# Side-chain edits in a minibinder against lipoate--protein ligase

The target, a lipoate--protein ligase sequence from Candidatus Woesearchaeota: MMLKSIYKPDGGKLVRIEVDLLDNSINQIKICGDFFLHPEDGLEMIEANLVGIRMMERDIRMSIKQTVETKRLTLFGITPKDIAKAVMMAR

The starting minibinder, 89 residues long: MNPEHARTLEELLAVVRRQRAAGRVDRALADRAIALLRGLAEALRGRRQVANALETKVLLIEELLAGGYDDERLASVETNIQDVRDRLQ

The two are predicted to dock like this:
């Protein structure tokens, strides 16, 4: 069953999360909202790299940050911290 | 850009602008905006981030129906619709 959250950071865009957990780790995740990032498939890259990550704010934030850096993603209106916060709110 | 999508985006902008000019929640204008947004999001589901942004605007307008008029939110909705239009050109 997908857990859900909606989070609007101060000064940022709204982030919506749907996440399914297996043994306290991310099994499936969908990240939505009114933010944008480039290249357009960058969001799928972030989602894919989160599968298997423990449901811990630091682990999630670092996974996202690493994906942004290695895949040279540009984020508009959100940060890795914002996304990690939104994921943790779905608990 | 598909001329039907362009026409829908123009109508959507007009509806949001009328809601802002009214200065209060008009149920018919809000419902129309939601219908237009949902139609565009479905038509544009191959552009995931664009569809996501349109669906998020539905949620923001639904919050106006529940929680009352908020001009800053509507201004943000209007700006984001313009951003969507630019990305589709």
């Amino acid at each position: 069953m997908m857990l859900k959250s909606i989070y609007k950071p101060d000064g940022g865009k709204l982030v919506r999360i749907e996440v399914d957990l297996l043994d306290n780790s991310i099994n499936q995740i969908k990240i939505c909202g009114d933010f944008f990032l480039h290249p357009e498939d960058g969001l799928e890259m972030i989602e894919a790299n989160l599968v298997g990550i423990r449901m811990m704010e630091r682990d999630i934030r670092m996974s996202i940050k690493q994906t942004v850096e290695t895949k040279r993603l540009t984020l508009f209106g959100i940060t890795p911290k914002d996304i990690a916060k939104a994921v943790m709110m779905a608990r | 850009m598909n001329p039907e999508h362009a026409r829908t985006l123009e109508e959507l902008l007009a509806v949001v602008r009328r809601q802002r000019a009214a200065g209060r929640v008009d149920r018919a204008l809000a419902d129309r905006a939601i219908a237009l947004l949902r139609g565009l999001a479905e038509a544009l589901r191959g552009r995931r981030q664009v569809a996501n942004a349109l669906e998020t605007k539905v949620l923001l307008i639904e919050e106006l129906l529940a929680g009352g008029y908020d001009d800053e939110r509507l201004a943000s909705v209007e700006t984001n619709i313009q951003d969507v239009r630019d990305r589709l050109q």

The target site ran from a strand bearing Ile31, Cys32 and Gly33, through a loop at Asp34, to Phe36 and Leu37 on another strand. Lys13, Leu14 and Arg16 formed one flank, and a helix carrying Glu40, Leu43, Glu44 and Glu47 formed the other. The binder laid its third helix across this surface, with support from the preceding loop and its fourth helix. All structures and binding outcomes described here were computed, not measured.

## 1. Alanine 53 to valine

Binder Ala53, on the third helix, rested against target Asp34 and Phe36. With valine there, the binder was predicted to grip the target better, and this mutant became the parent sequence, the basis for further edits and comparisons.

Val53 kept both contacts and formed a backbone-to-backbone hydrogen bond with target Gly33, whose backbone also bonded to binder Thr56. The small branched side chain probably seated the helix more snugly against the strand.

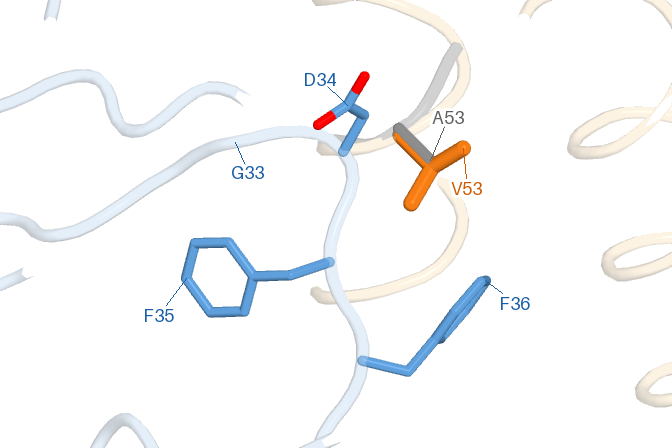
Alanine 53 to valine beside target Gly33, Asp34 and Phe36, with the old side chain gray, the new one orange and target residues blue. Here and below, any dashes link polar atoms that lie close in one sampled model; the text counts only contacts that most of the models share.

## 2. Arginine 87 to leucine

Binder Arg87, on the fourth helix, lay against target Phe36. Benchmarked against the parent sequence, the leucine mutant ranked lower for predicted binding.

Leu87 still met the ring, but binder Arg47 stopped packing against target Glu40. Hydrophobic contact alone apparently could not replace arginine, which combines a hydrocarbon stem with a polar tip.

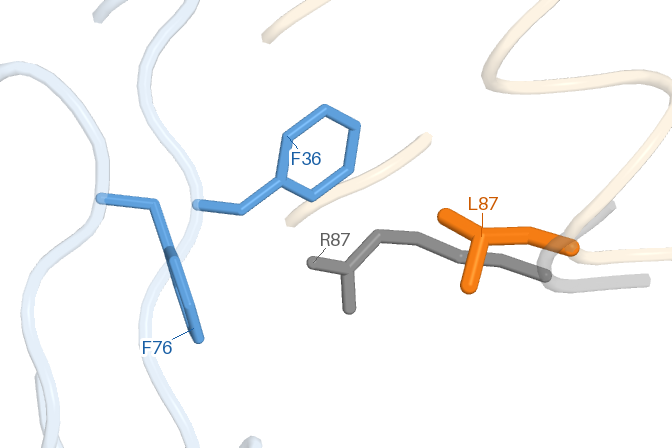
Arginine 87 to leucine, with target Phe36 and Phe76.

## 3. Arginine 87 to phenylalanine

The same binder arginine, beside target Phe36, was exchanged for an aromatic ring. In a word, the prediction was worse.

Phe87 touched target Phe36, His38 and Glu40. This broader contact may have been a poor bargain because it put a nonpolar ring against polar groups without offering them hydrogen bonds.

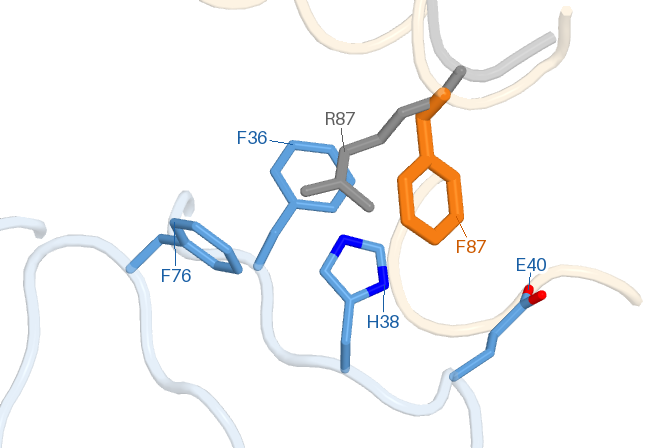
Arginine 87 to phenylalanine, with target Phe36, His38, Glu40 and Phe76.

## 4. Lysine 57 to arginine

Binder Lys57, on the third helix, leaned on target Asp34 and formed a salt bridge with it. Under the edit to arginine, predicted binding was far worse.

The mutant could not be placed reliably on the target, so no contacts explained the loss. Since the charge was unchanged, the larger, flat guanidinium group may have fitted badly.

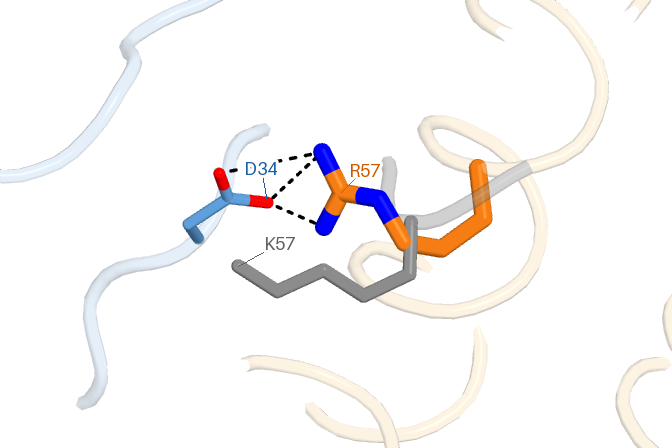
Lysine 57 to arginine, with target Asp34.

## 5. Valine 53 to isoleucine

Binder Val53 sat against target Asp34 and Phe36, its backbone bonded to that of Gly33. With isoleucine, the binder's modelled grip was far worse.

Ile53 kept the packing, and binder Asp83 reached target Phe36, but both binder positions 53 and 56 lost their bonds to Gly33. Binder Arg48 also left target Leu43. One extra carbon seemingly propped the helix away from the strand.

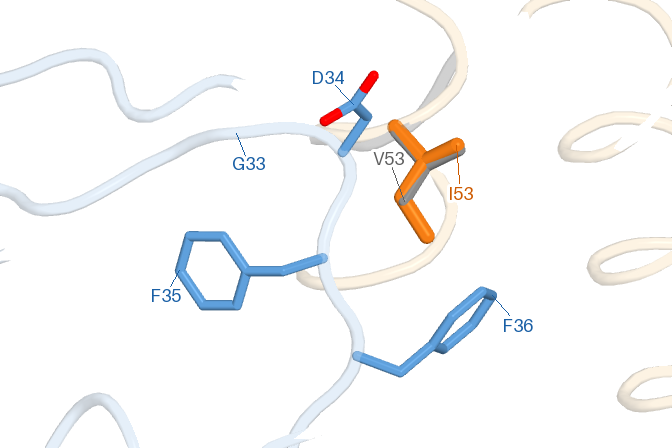
Valine 53 to isoleucine, with target Gly33, Asp34, Phe35 and Phe36.

## 6. Arginine 87 to glutamate

This edit reversed the charge of binder Arg87, next to target Phe36. The mutant ranked about equally with the parent sequence for predicted binding and was not carried forward.

Glu87 kept the Phe36 contact and hydrogen-bonded to target His38. Set beside the leucine and phenylalanine results, this suggested that reach and a polar tip mattered more than the sign of the charge.

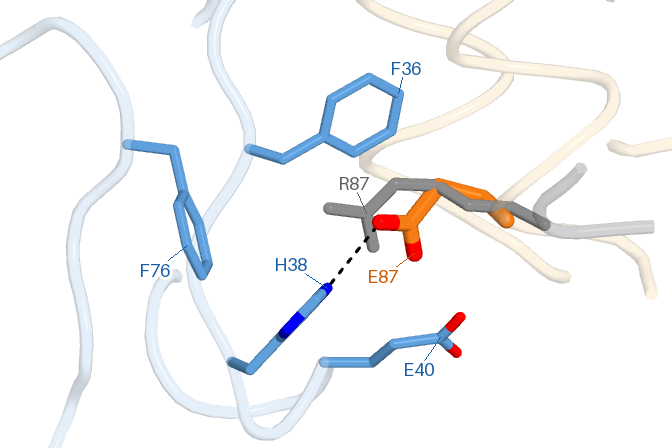
Arginine 87 to glutamate, with target Phe36, His38, Glu40 and Phe76.

## 7. Glutamine 49 to glutamate and valine 53 to arginine

Binder Gln49, on the third helix, touched target Phe36 and Leu37 and bonded to the backbones of Leu37 and Glu40. Binder Val53 met target Gly33, Asp34 and Phe36. Summed up briefly, the prediction for the pair was far worse.

No dependable bound arrangement emerged. Arginine may have been too large where even isoleucine fared badly, and glutamate may have been repelled by target Glu40, but neither edit was tested alone.

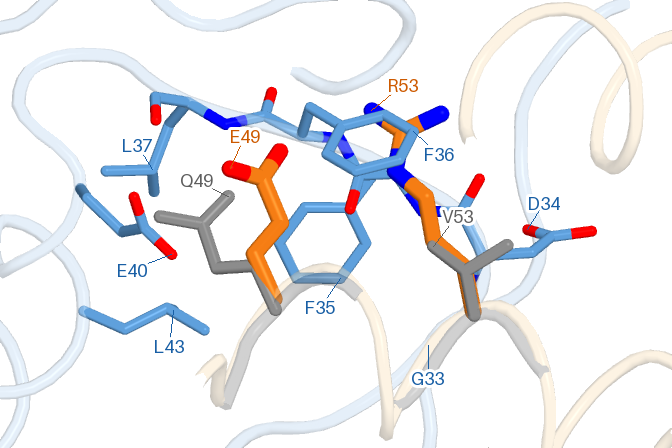
Glutamine 49 to glutamate and valine 53 to arginine, laid onto the parent sequence's pose, with target Gly33 through Leu37, Glu40 and Leu43.

## 8. Arginine 87 to alanine

Binder Arg87, which reached target Phe36, was cut back to a methyl group. Under this edit, computed binding was worse.

Ala87 only grazed the ring, and binder Gln49 lost its bond to the backbone of target Glu40. Alanine lacked both the length and the polarity that this position seemed to prefer.

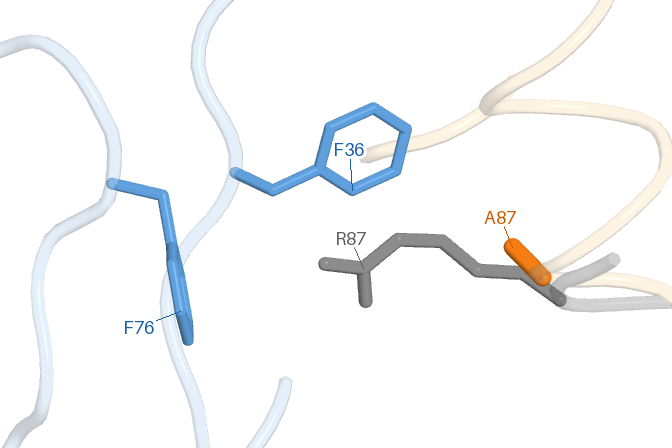
Arginine 87 to alanine, with target Phe36 and Phe76.

## 9. Glutamate 55 to histidine

Binder Glu55, on the third helix, formed a salt bridge with target Arg16. With histidine, the binder was predicted to hold the target less well.

His55 scarcely met Arg16. Being mostly uncharged at neutral pH, histidine presumably could not reproduce the carboxylate's attraction.

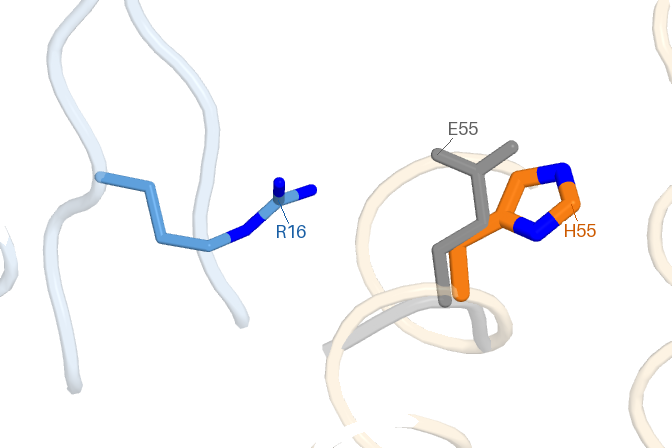
Glutamate 55 to histidine, with target Arg16.

## 10. Serine 76 to asparagine

Binder Ser76, on the fourth helix, only brushed target Asp34. Compared with the parent sequence, the asparagine mutant ranked about level for predicted binding, and serine stayed.

Asn76 made equally marginal contact, suggesting that neither small polar side chain contributed much from the rim of the interface.

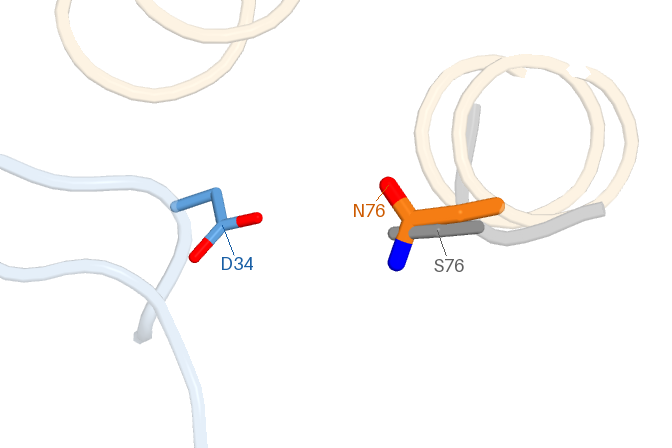
Serine 76 to asparagine, with target Asp34.

## 11. Glutamate 55 to valine

Binder Glu55, the ionic partner of target Arg16, became a branched hydrocarbon. The one-word verdict on modelled binding was worse.

Val55 hardly reached Arg16. Binder Arg48 gained packing against target Glu44, which apparently did not repay the lost salt bridge.

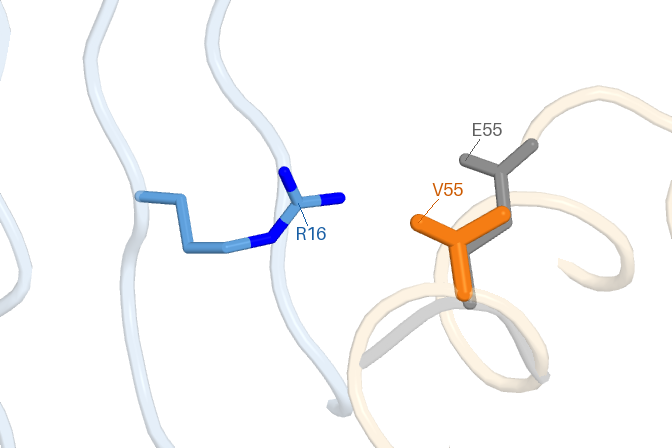
Glutamate 55 to valine, with target Arg16.

## 12. Glutamate 55 to alanine

Alanine next replaced binder Glu55 opposite target Arg16. Under this edit, binding was predicted to be worse.

Ala55 made only glancing contact with Arg16. Because alanine is small and suits helices, the likeliest cause shared by all three replacements was the missing negative charge.

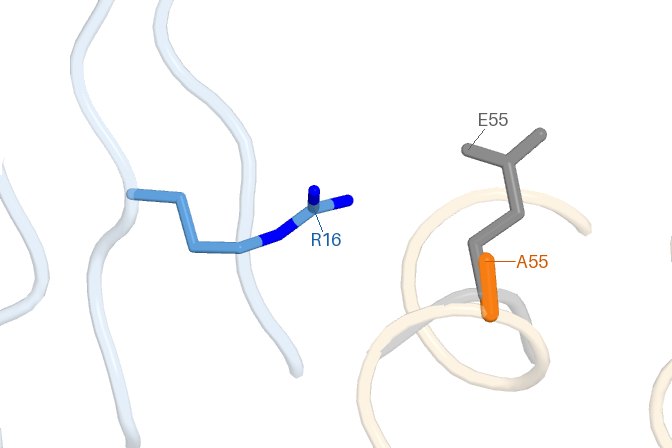
Glutamate 55 to alanine, with target Arg16.

## 13. Leucine 13 to glutamate

Binder Leu13, on the first helix, had no lasting contact with the target. With glutamate, the predicted grip was better, and the mutant became the parent sequence.

Glu13 likewise stayed off the interface. Elsewhere, binder Asp83 met target Phe36, and binder Arg87 gained a bond to the target's Leu37 backbone and a salt bridge with Glu40, while binder Arg47 lost its packing on Glu40. The effect was presumably indirect, and the contacts did not reveal how it arose.

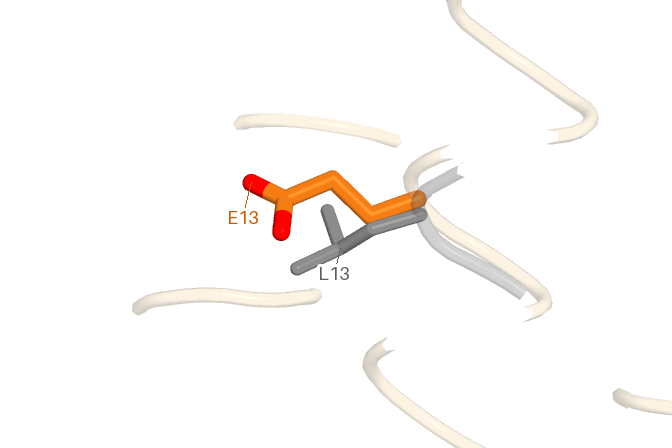
Leucine 13 to glutamate, with no target residue near enough to be drawn.

## 14. Asparagine 52 to threonine and arginine 87 to valine

Binder Asn52, on the third helix, touched target Cys32, while binder Arg87 now engaged target Phe36, Leu37 and Glu40. Against the parent sequence, the double mutant ranked far lower for predicted binding.

Thr52 added contact with target Gly33, but Val87 retained only Phe36. Binder Arg48 lost target Leu43 and its salt bridge to Glu44, and binder Gln49 shifted its packing from target Leu37 to Glu40. Losing the polar tip at position 87 plausibly hurt, though the two edits' shares could not be separated.

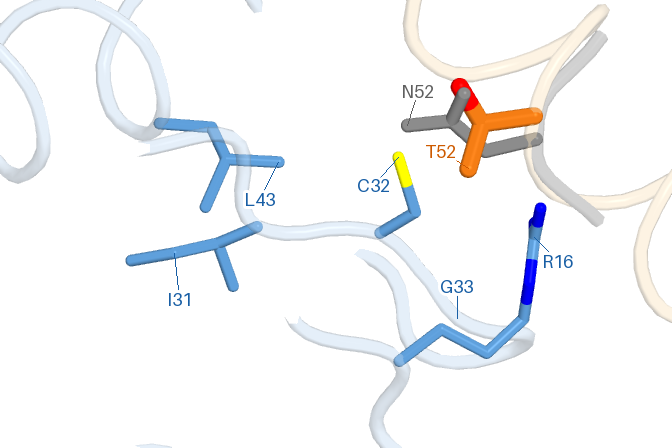
Asparagine 52 to threonine, with target Arg16, Ile31, Cys32, Gly33 and Leu43.

## 15. Asparagine 80 to histidine

Binder Asn80, on the fourth helix, hydrogen-bonded to the backbone of target Asp34. Put briefly, the computed outcome with histidine was far worse.

His80 bonded to target Lys13 and rested on Asp34. However, binder Val53 and Arg87 lost their bonds to the target backbone, and binder Asp83 left target Phe36. The ring may have crowded the space around Asp34, where binder Lys57 already sat.

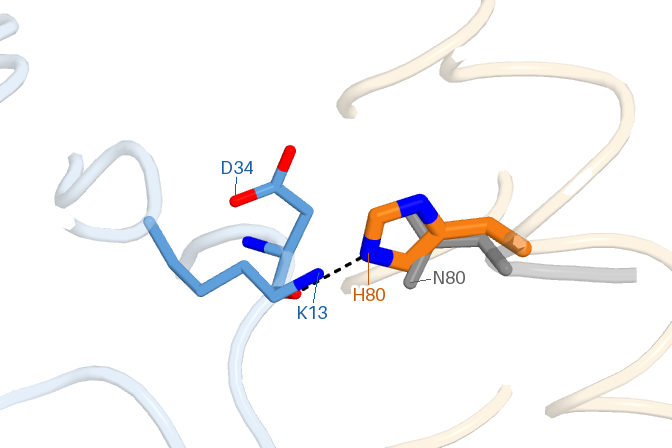
Asparagine 80 to histidine, with target Lys13 and Asp34.

## 16. Lysine 57 to glutamine and asparagine 80 to histidine

Both binder residues held target Asp34, Lys57 by a salt bridge and Asn80 by a bond to its backbone. Under the paired edits, predicted binding was better, and both entered the parent sequence.

Gln57 barely reached Asp34, while His80 again engaged target Lys13 and Asp34. This time binder Val53 kept its bond to target Gly33. Binder Arg47 regained packing on target Glu40, although binder Asp83 lost Phe36 and Arg87 lost its polar contacts.

Glutamine was the only difference from the preceding mutant, so it rescued the histidine, perhaps by making room. Its value without histidine remained untested.

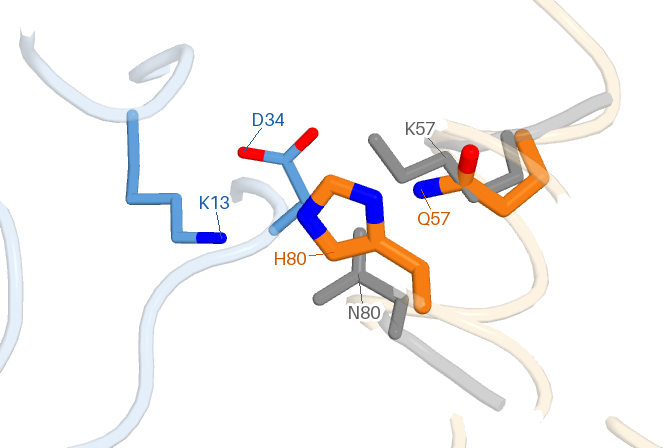
Lysine 57 to glutamine and asparagine 80 to histidine, with target Lys13 and Asp34.

## 17. Leucine 60 to valine

Binder Leu60, on the third helix, skimmed target Leu14 and Asp34. With valine, the expected grip was about the same, and leucine was retained.

Val60 made no persistent target contact, implying that the original light touch had been worth little.

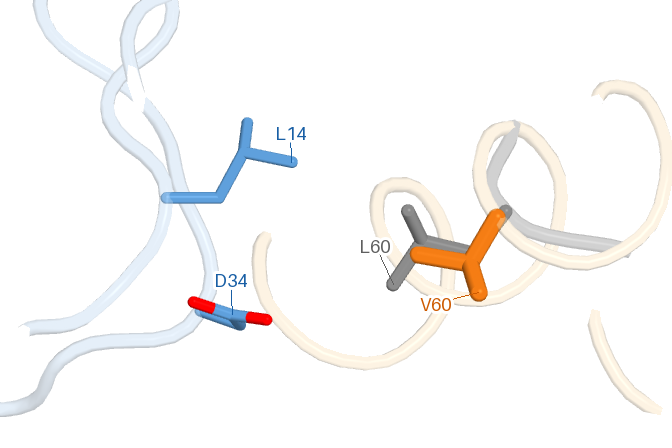
Leucine 60 to valine, with target Leu14 and Asp34.

## 18. Glutamine 49 to valine

Binder Gln49 still touched target Phe36 and Leu37 and bonded to the Leu37 and Glu40 backbones. Benchmarked against the parent sequence, the valine mutant ranked higher for predicted binding and was kept.

Val49 gave up those bonds but nestled among target Phe36, Leu37, Glu40 and Leu43, and binder Asp83 returned to Phe36. Filling this largely hydrophobic patch probably outweighed hydrogen bonds that had to compete with water.

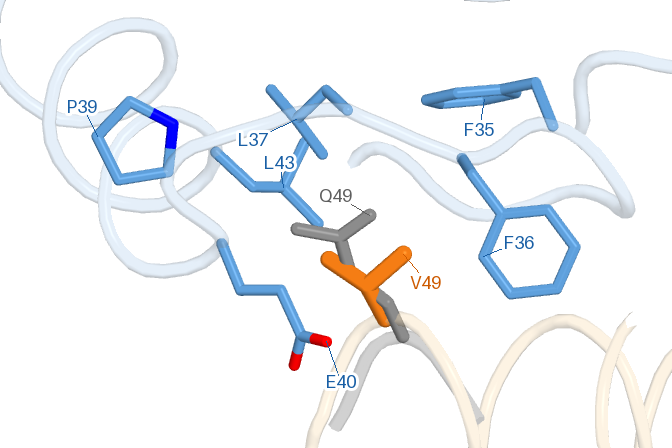
Glutamine 49 to valine, with target Phe36, Leu37, Glu40 and Leu43.

## What the predictions favored

That mutant was the best overall, with far better predicted binding than the starting design. It carried Glu13, Val49, Val53, Gln57 and His80.

Final sequence: MNPEHARTLEELEAVVRRQRAAGRVDRALADRAIALLRGLAEALRGRRVVANVLETQVLLIEELLAGGYDDERLASVETHIQDVRDRLQ

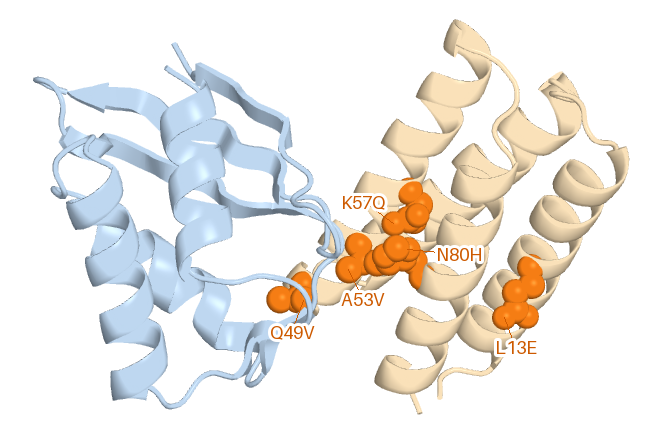
The final complex, with the target pale blue, the binder pale orange and side chains that differ from the start as orange spheres.

The predictions favored compact hydrophobic side chains at the center of the binder's third helix. Valine at 49 suited the patch around target Phe36, Leu37 and Leu43, and valine at 53 allowed backbone bonding to target Gly33. Binder Arg47, Arg48, Asn52, Thr56, Leu59 and Asp83 supplied surrounding contacts, though none was edited alone.

At the edges, the predictions preferred polar binder residues: glutamate at 55 facing target Arg16, and a long, polar-tipped side chain at 87 beside target Phe36. Histidine at 80, by target Lys13 and Asp34, was favored only together with glutamine at 57. Glutamate at binder position 13 helped from outside the interface, for unclear reasons.

The choices to avoid in the binder, by the same predictions, were side chains larger than valine at 53, loss of the acid at 55, nonpolar residues at 87, arginine at 57, and His80 alongside Lys57.